Target, a PIN domain nuclease from Lentisphaerota: MIILDTDICIELLRGNKQIIKKRSETEEPIGISFITVGELYYGAAKSVKPEYNTMLVEKFLLTALIFGSSCDSMKRFGQMKAELEKEGLRLADADLLVASIVQSASGTLVTGNTKHFSRIKALPVVNWLR

Starting design, an 80-residue minibinder: MKELIEIIRASKNPTVKFERVAYLLLKLMQENPGEKYDIYDRLFDDLVEANRERLQEKLSDEEFLKFQDDILDEVERLES

Predicted starting complex, target first:
């Protein structure tokens, strides 16, 4: 299972040929966290064509599995946050929520921001933008 | 385009193939305002409905894979 971060979804919607090629080479279902769903709708709502871009987001979301939160993913969120703080490291709560959902699903996170997520132990991360 | 369609056509997993065909149609809608937009929009809606029928066991995986190939054939006709 691969789960796409928001930046990857935006690049797919923009028609980024490198990302499209990476997607076509991967024989796995695509997942998207509910955090990314919210971020995509926010971007559409604030865009110059909000009705059109909201419709594009709606259709795009039909192409993937949407992952919400669970007690297990929230337990992982709390553990990750506490562990990072003990190491003197900080990550935004949105990034920790995404990471905890991916880990709970036993998935691999696809993001252009591997530096952020490399701080989290036992989280497989792949960068399709390189 | 032709290389991407052949990659998608080779997929034997009905869910993964659905995701790829649906995305291809969405991209084609974004790139083609006007008459082709309406055609690709209808194909997208038909694909989503066929996948729903598959999940309800009203359509087999094999029938759905063939349906998806029929959509790819139509895309090739429209884009050639």

The site on the target joins a helical surface, including Leu12, Leu13, Ile20, Arg23 and Ser24, to the Thr26–Pro29 loop, strand residue Ile30 and the helix carrying Leu56, Lys59, Phe60, Leu62 and Thr63. The binder meets it mainly with helix 2, flanked by helices 1 and 3. All structures and binding outcomes here are computed, and none is measured in an assay. Each mutant is built on the running best, initially the starting design, and compared with it.

## Mutant 1: p.Asp41Asn

Binder Asp41, in helix 3, forms a salt bridge with target Lys59. The prediction flags p.Asp41Asn for a possible affinity loss. Asn41 keeps a hydrogen bond to that lysine but lacks the charge. Binder Tyr23 also shifts from target Leu12 and Ile20 toward Ile30, so the cost may not be purely local.

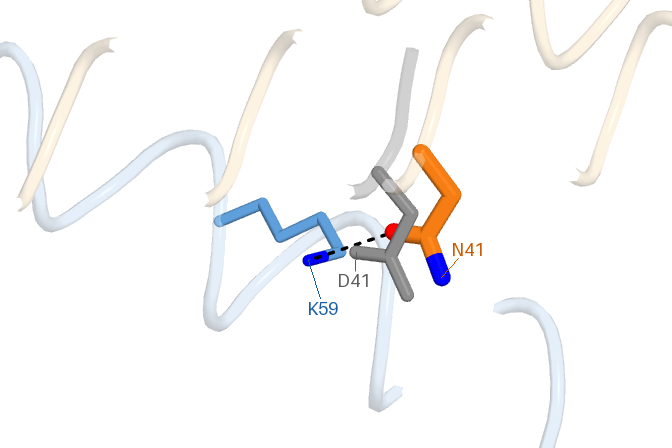
Binder p.Asp41Asn beside target Lys59, with the old side chain gray, the new one orange and target residues blue. Only one of the repeated predictions is pictured each time, with dashes for its possible hydrogen bonds; the discussion ignores those that don't recur across predictions.

## Mutant 2: p.Asp41Lys

Here the same aspartate, partner to target Lys59, becomes lysine. p.Asp41Lys makes predicted binding weaker. No reliable placement of the binder emerges, and repulsion between the facing lysines is a likely cause.

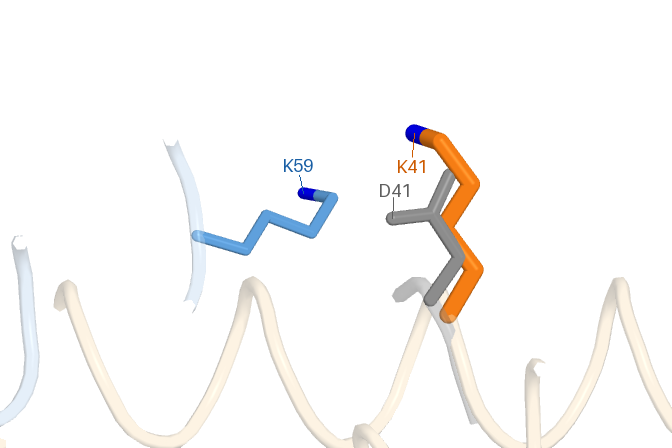
Binder p.Asp41Lys with target Lys59.

## Mutant 3: p.Phe44Ile

Binder Phe44, also in helix 3, rests against target Lys59 and Leu62. The predicted affinity conferred by p.Phe44Ile trails that of the running best. The binding geometry becomes uncertain. Isoleucine is hydrophobic too, but probably lacks the ring's reach and flat face.

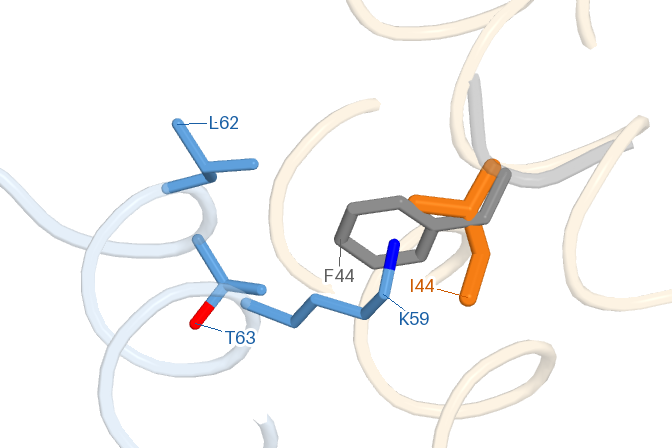
Binder p.Phe44Ile with target Lys59, Leu62 and Thr63.

## Mutant 4: p.Phe44Glu

Glutamate now replaces the ring lying on target Lys59 and Leu62. p.Phe44Glu: a much worse binder in the prediction. The complex has no dependable arrangement. Even with a lysine nearby, a charge seems a poor substitute for nonpolar packing.

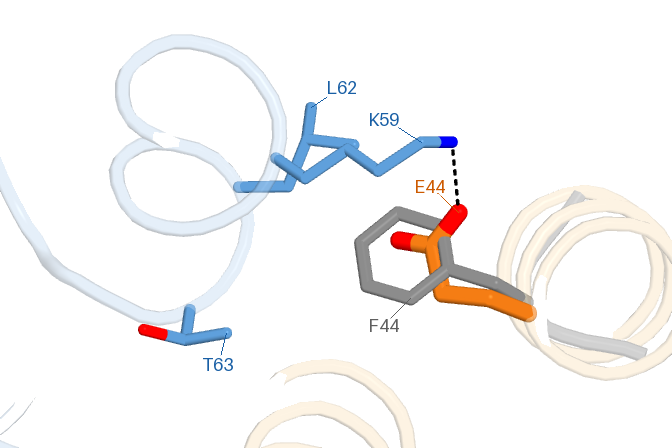
Binder p.Phe44Glu with target Lys59, Leu62 and Thr63.

## Mutant 5: p.Phe44Tyr

This mutation adds a hydroxyl to the same ring beside target Lys59 and Leu62. The flag on p.Phe44Tyr is a possible loss of predicted affinity. The binder's position is again unresolved. Aromatic character alone appears insufficient, perhaps because the hydroxyl finds no room or no partner.

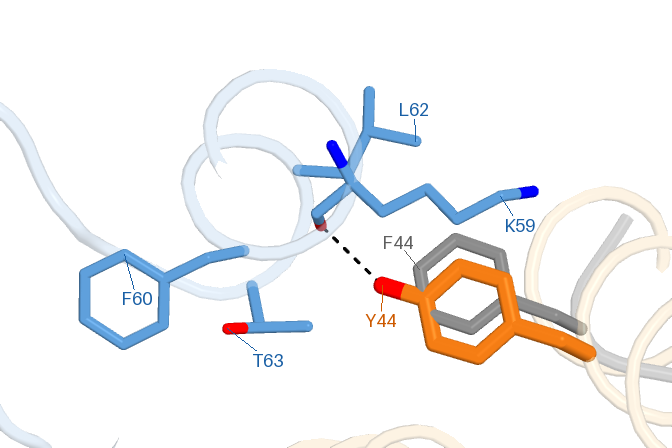
Binder p.Phe44Tyr with target Lys59, Phe60, Leu62 and Thr63.

## Mutant 6: p.Glu19Trp

Binder Glu19, in helix 2, forms a salt bridge with target Arg23, hydrogen-bonds to the Ile30 backbone and touches Thr63. p.Glu19Trp is expected to make binding weaker. No trustworthy pose results. A bulky indole probably cannot take the place of a slim polar group against the target's strand.

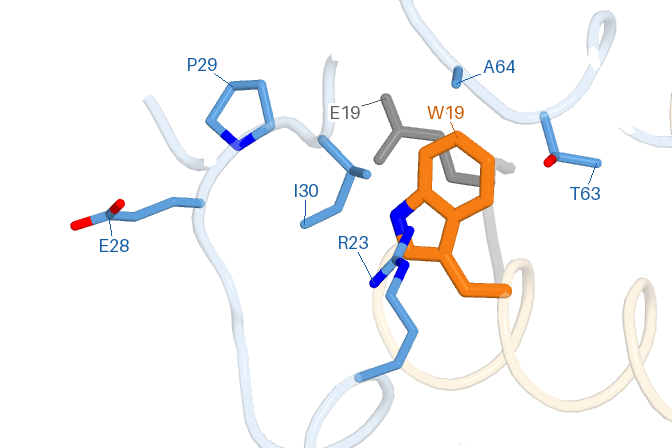
Binder p.Glu19Trp with target Arg23, Pro29, Ile30 and Thr63.

## Mutant 7: p.Val48Tyr

Binder Val48, in helix 3, only grazes target Leu62. The computed affinity with p.Val48Tyr falls below that of the running best. The binder cannot be placed with confidence. The light original contact explains little, though tyrosine may crowd the interface or the binder's own helices.

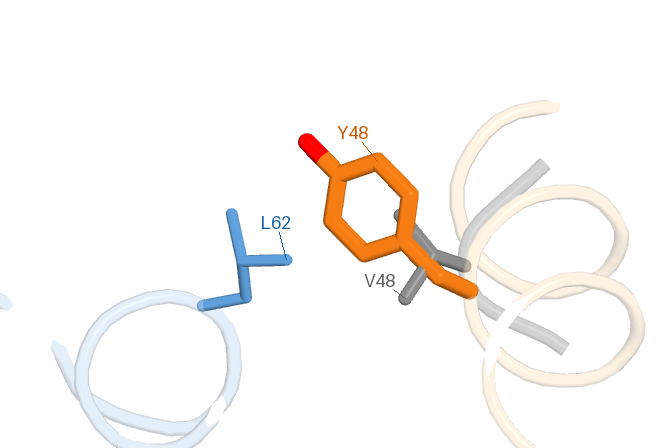
Binder p.Val48Tyr with target Leu62.

## Mutant 8: p.Ile7Val

Binder Ile7, in helix 1, leans on target Ser24. p.Ile7Val: essentially no change in predicted binding. The shorter valine just brushes the serine, and binder Lys27 loses contact with target Ile20, suggesting that neither contact matters much. The running best keeps Ile7.

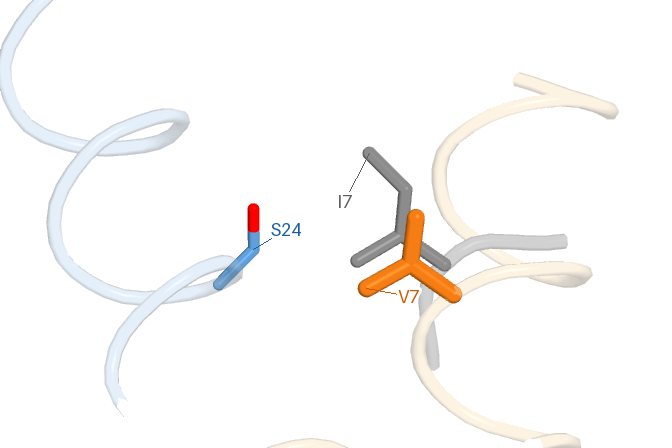
Binder p.Ile7Val with target Ser24.

## Mutant 9: p.Val16Pro

Binder Val16, early in helix 2, sits against target Glu27 and Pro29. The prediction marks p.Val16Pro as a possible affinity loss. The mutant has no well-defined pose. Proline restricts the backbone and may fit the target's loop less well than valine's branched side chain.

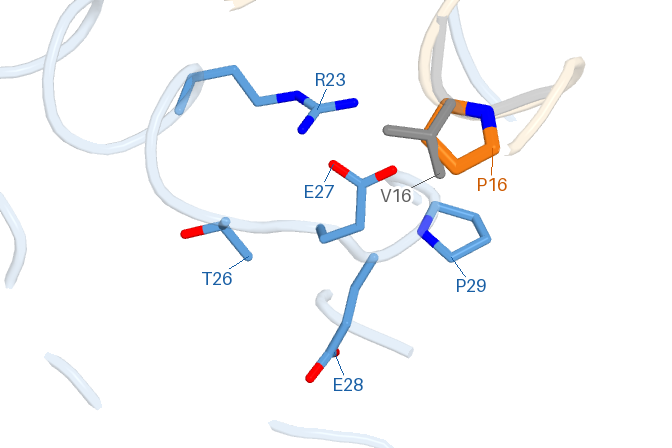
Binder p.Val16Pro, laid onto the earlier design's pose, with target Arg23 and Thr26 through Pro29.

## Mutant 10: p.Arg20Lys

Binder Arg20, in helix 2, touches target Ser24, hydrogen-bonds to the Ser24 and Thr26 backbones and forms a salt bridge with Glu27. It also lies near the positive target Arg23. p.Arg20Lys makes predicted binding much stronger.

Lys20 keeps all the favorable interactions and no longer sits close to target Arg23. Its compact ammonium group probably serves the backbone carbonyls and the glutamate with less repulsion than the broad guanidinium. This mutant becomes the running best.

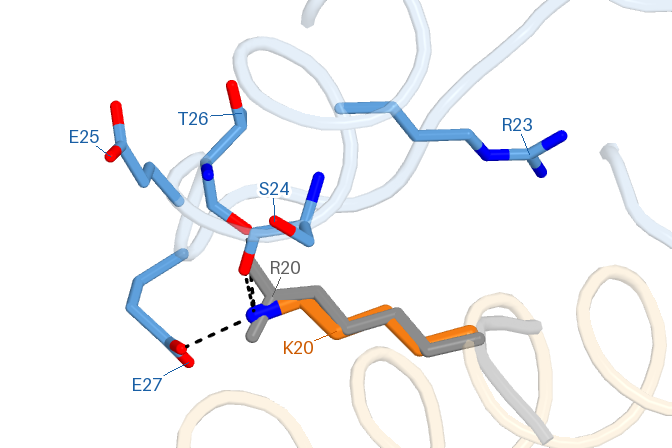
Binder p.Arg20Lys with target Arg23, Ser24, Thr26 and Glu27.

## Mutant 11: p.Gln30Trp

In the running best, binder Gln30, toward the end of helix 2, lies against target Leu56. The modelled affinity conferred by p.Gln30Trp trails that of the running best by a wide margin. Trp30 contacts target Leu13 instead, and its bulk may keep the helix from seating properly.

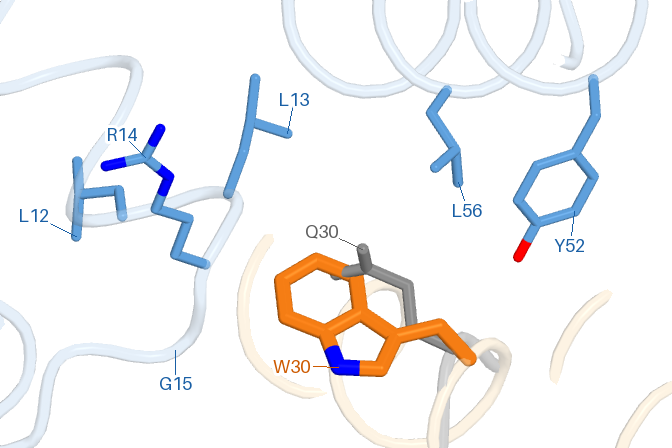
Binder p.Gln30Trp with target Leu13, Tyr52 and Leu56.

## Mutant 12: p.Asp41Asn

The binder aspartate paired with target Lys59 again becomes asparagine, this time with binder Lys20 present. p.Asp41Asn: about the same predicted binding. A hydrogen bond replaces the salt bridge as before, but without the shifts elsewhere. The improved interface may depend less on this charge. The running best retains Asp41.

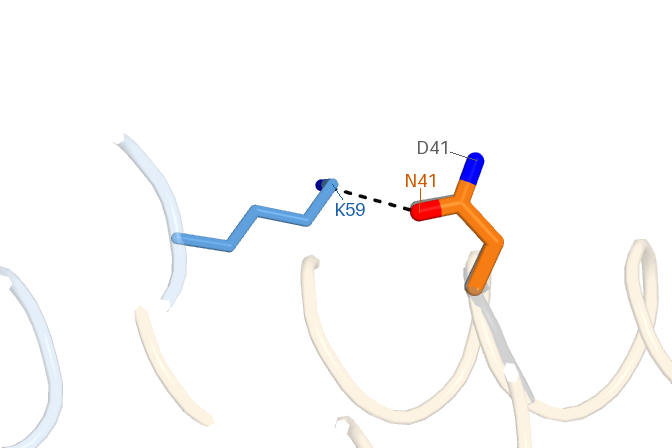
Binder p.Asp41Asn with target Lys59.

## Mutant 13: p.Gln30Glu

This mutation gives a negative charge to binder position 30, where glutamine touches target Leu56. The prediction flags p.Gln30Glu for a possible drop in affinity. Glu30 still touches the leucine, so packing does not explain the result. A carboxylate may be costly on this nonpolar surface, and it cannot donate the hydrogen bond that Gln30 makes to the target Leu13 backbone in the starting design.

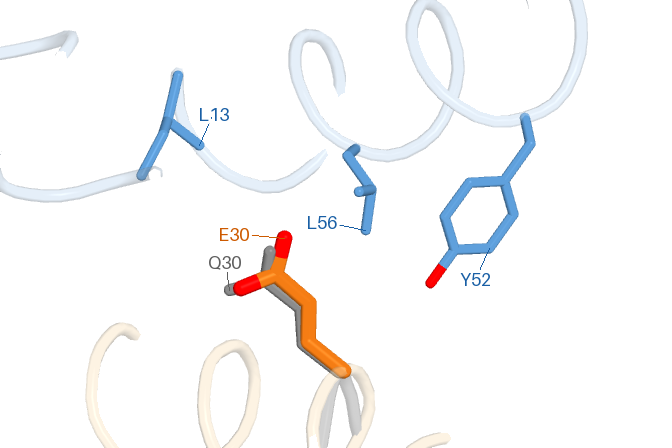
Binder p.Gln30Glu with target Leu13, Tyr52 and Leu56.

## Mutant 14: p.Ala22Gln

Binder Ala22, in the middle of helix 2, presses against target Thr63. p.Ala22Gln makes computed binding much weaker. No convincing complex emerges. The helix probably approaches the target too closely here to admit a long polar side chain.

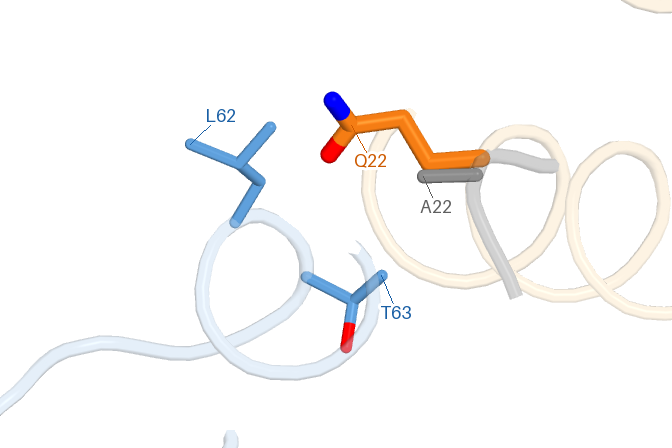
Binder p.Ala22Gln with target Leu62 and Thr63.

## Mutant 15: p.Glu57Gly

Binder Glu57 sits in a loop and has no consistent contact with the target. The predicted affinity conferred by p.Glu57Gly exceeds that of the running best. Gly57 makes no lasting contact either, and binder Leu4 and Lys27 stop touching target Ile20. The contacts do not explain the gain, which might come from a more relaxed loop. The mutation is carried forward alongside Lys20.

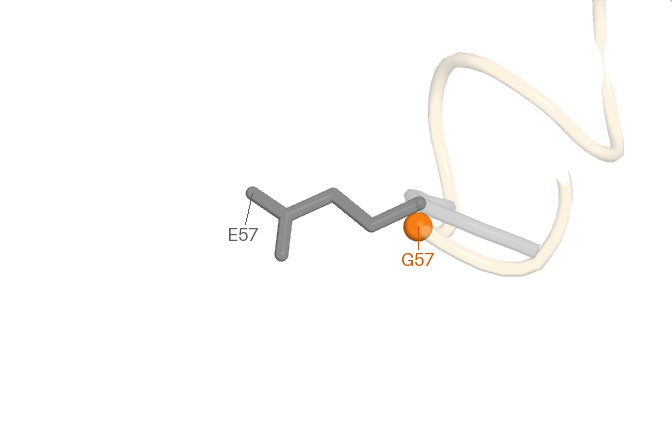
Binder p.Glu57Gly, with no target residue close enough to be drawn.

## Mutant 16: p.Val16Lys

Binder Val16 now nestles against target Glu27, Glu28 and Pro29. p.Val16Lys: a far worse binder by prediction. The pose becomes unreliable despite the nearby glutamates. Together with the proline result, this suggests that valine's shape matters more here than an opposite charge.

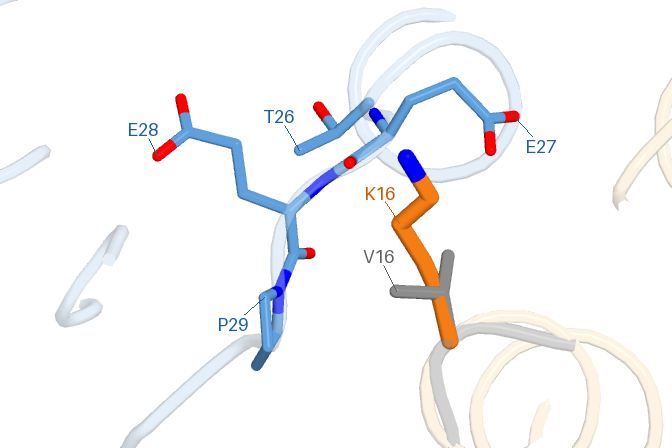
Binder p.Val16Lys, laid onto the earlier design's pose, with target Thr26 through Pro29.

## Mutant 17: p.Tyr23Ser

Binder Tyr23, in helix 2, hydrogen-bonds to the target Leu12 backbone and fits among Leu12, Ile20, Arg23, Phe60 and Thr63. The flag on p.Tyr23Ser is a possible fall in computed affinity. Ser23 has no stable contact with the target, and binder Phe44 loses target Leu62. New contacts, such as binder Phe18 with target Thr63, apparently cannot make up for the emptied pocket.

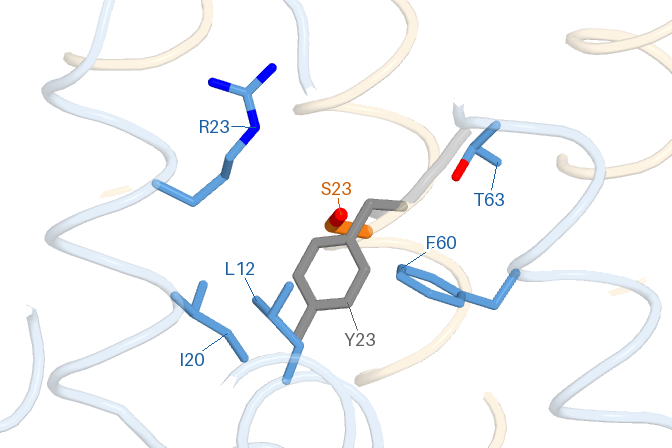
Binder p.Tyr23Ser with target Leu12, Ile20, Arg23, Phe60 and Thr63.

## Mutant 18: p.Glu19Gln

In the running best, binder Glu19 touches target Pro29, Ile30, Thr63 and Ala64 and hydrogen-bonds to the Ile30 backbone, but no longer forms its salt bridge with Arg23. p.Glu19Gln makes predicted binding stronger.

Gln19 keeps the hydrogen bond and the packing, apart from target Ala64. A neutral amide is probably easier to bury than an unpaired carboxylate and, unlike tryptophan, preserves the shape. This mutant becomes the running best.

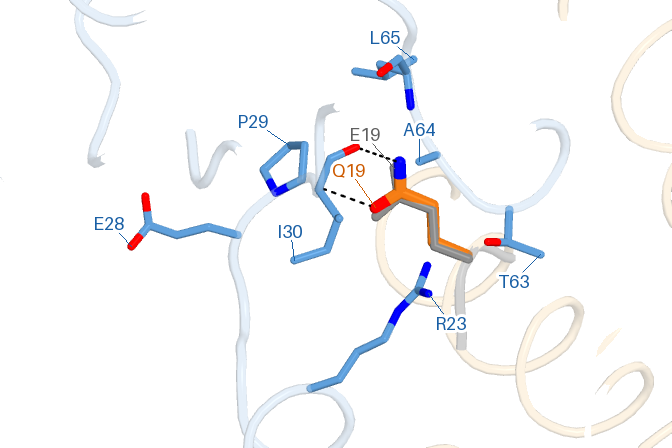
Binder p.Glu19Gln with target Pro29, Ile30, Thr63 and Ala64.

## The resulting design

The best design overall carries p.Glu19Gln, p.Arg20Lys and p.Glu57Gly. It is predicted to bind far better than the starting design, and its interface is modelled with confidence.

Final sequence: MKELIEIIRASKNPTVKFQKVAYLLLKLMQENPGEKYDIYDRLFDDLVEANRERLQGKLSDEEFLKFQDDILDEVERLES

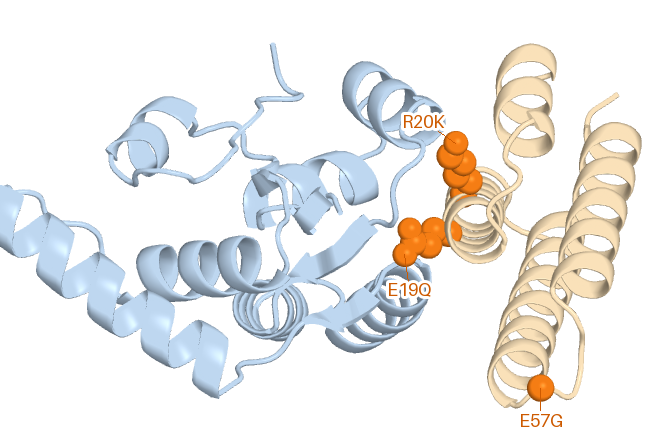
The whole final complex, with the target pale blue, the binder pale orange and the side chains that differ from the start as orange spheres.

## What the target wants

The predictions favor a closely fitted binder helix 2. Against the target's loop and strand, they prefer valine at binder position 16, glutamine at 19 to meet the Ile30 backbone, and lysine at 20 to reach Glu27 and the Ser24 and Thr26 backbones while staying clear of Arg23. Further along the binder helix, they favor a small alanine at 22 against target Thr63, tyrosine at 23 in the pocket by target Leu12 and Phe60, and neutral glutamine at 30 beside target Leu13 and Leu56.

On binder helix 3, phenylalanine at 44 outperforms every replacement tried. Binder Asp41 and Asp45 pair with target Lys59, although asparagine at 41 is tolerated once Lys20 is present. Away from the interface, glycine at binder position 57 is favored for reasons that remain unclear.

The predictions disfavor added bulk at binder positions 19, 22, 30 and 48, proline at 16, and a small residue at 23. They also disfavor lysine at 16 or 41 and glutamate at 30 or 44. An opposite charge nearby on the target does not appear to justify giving up good nonpolar packing.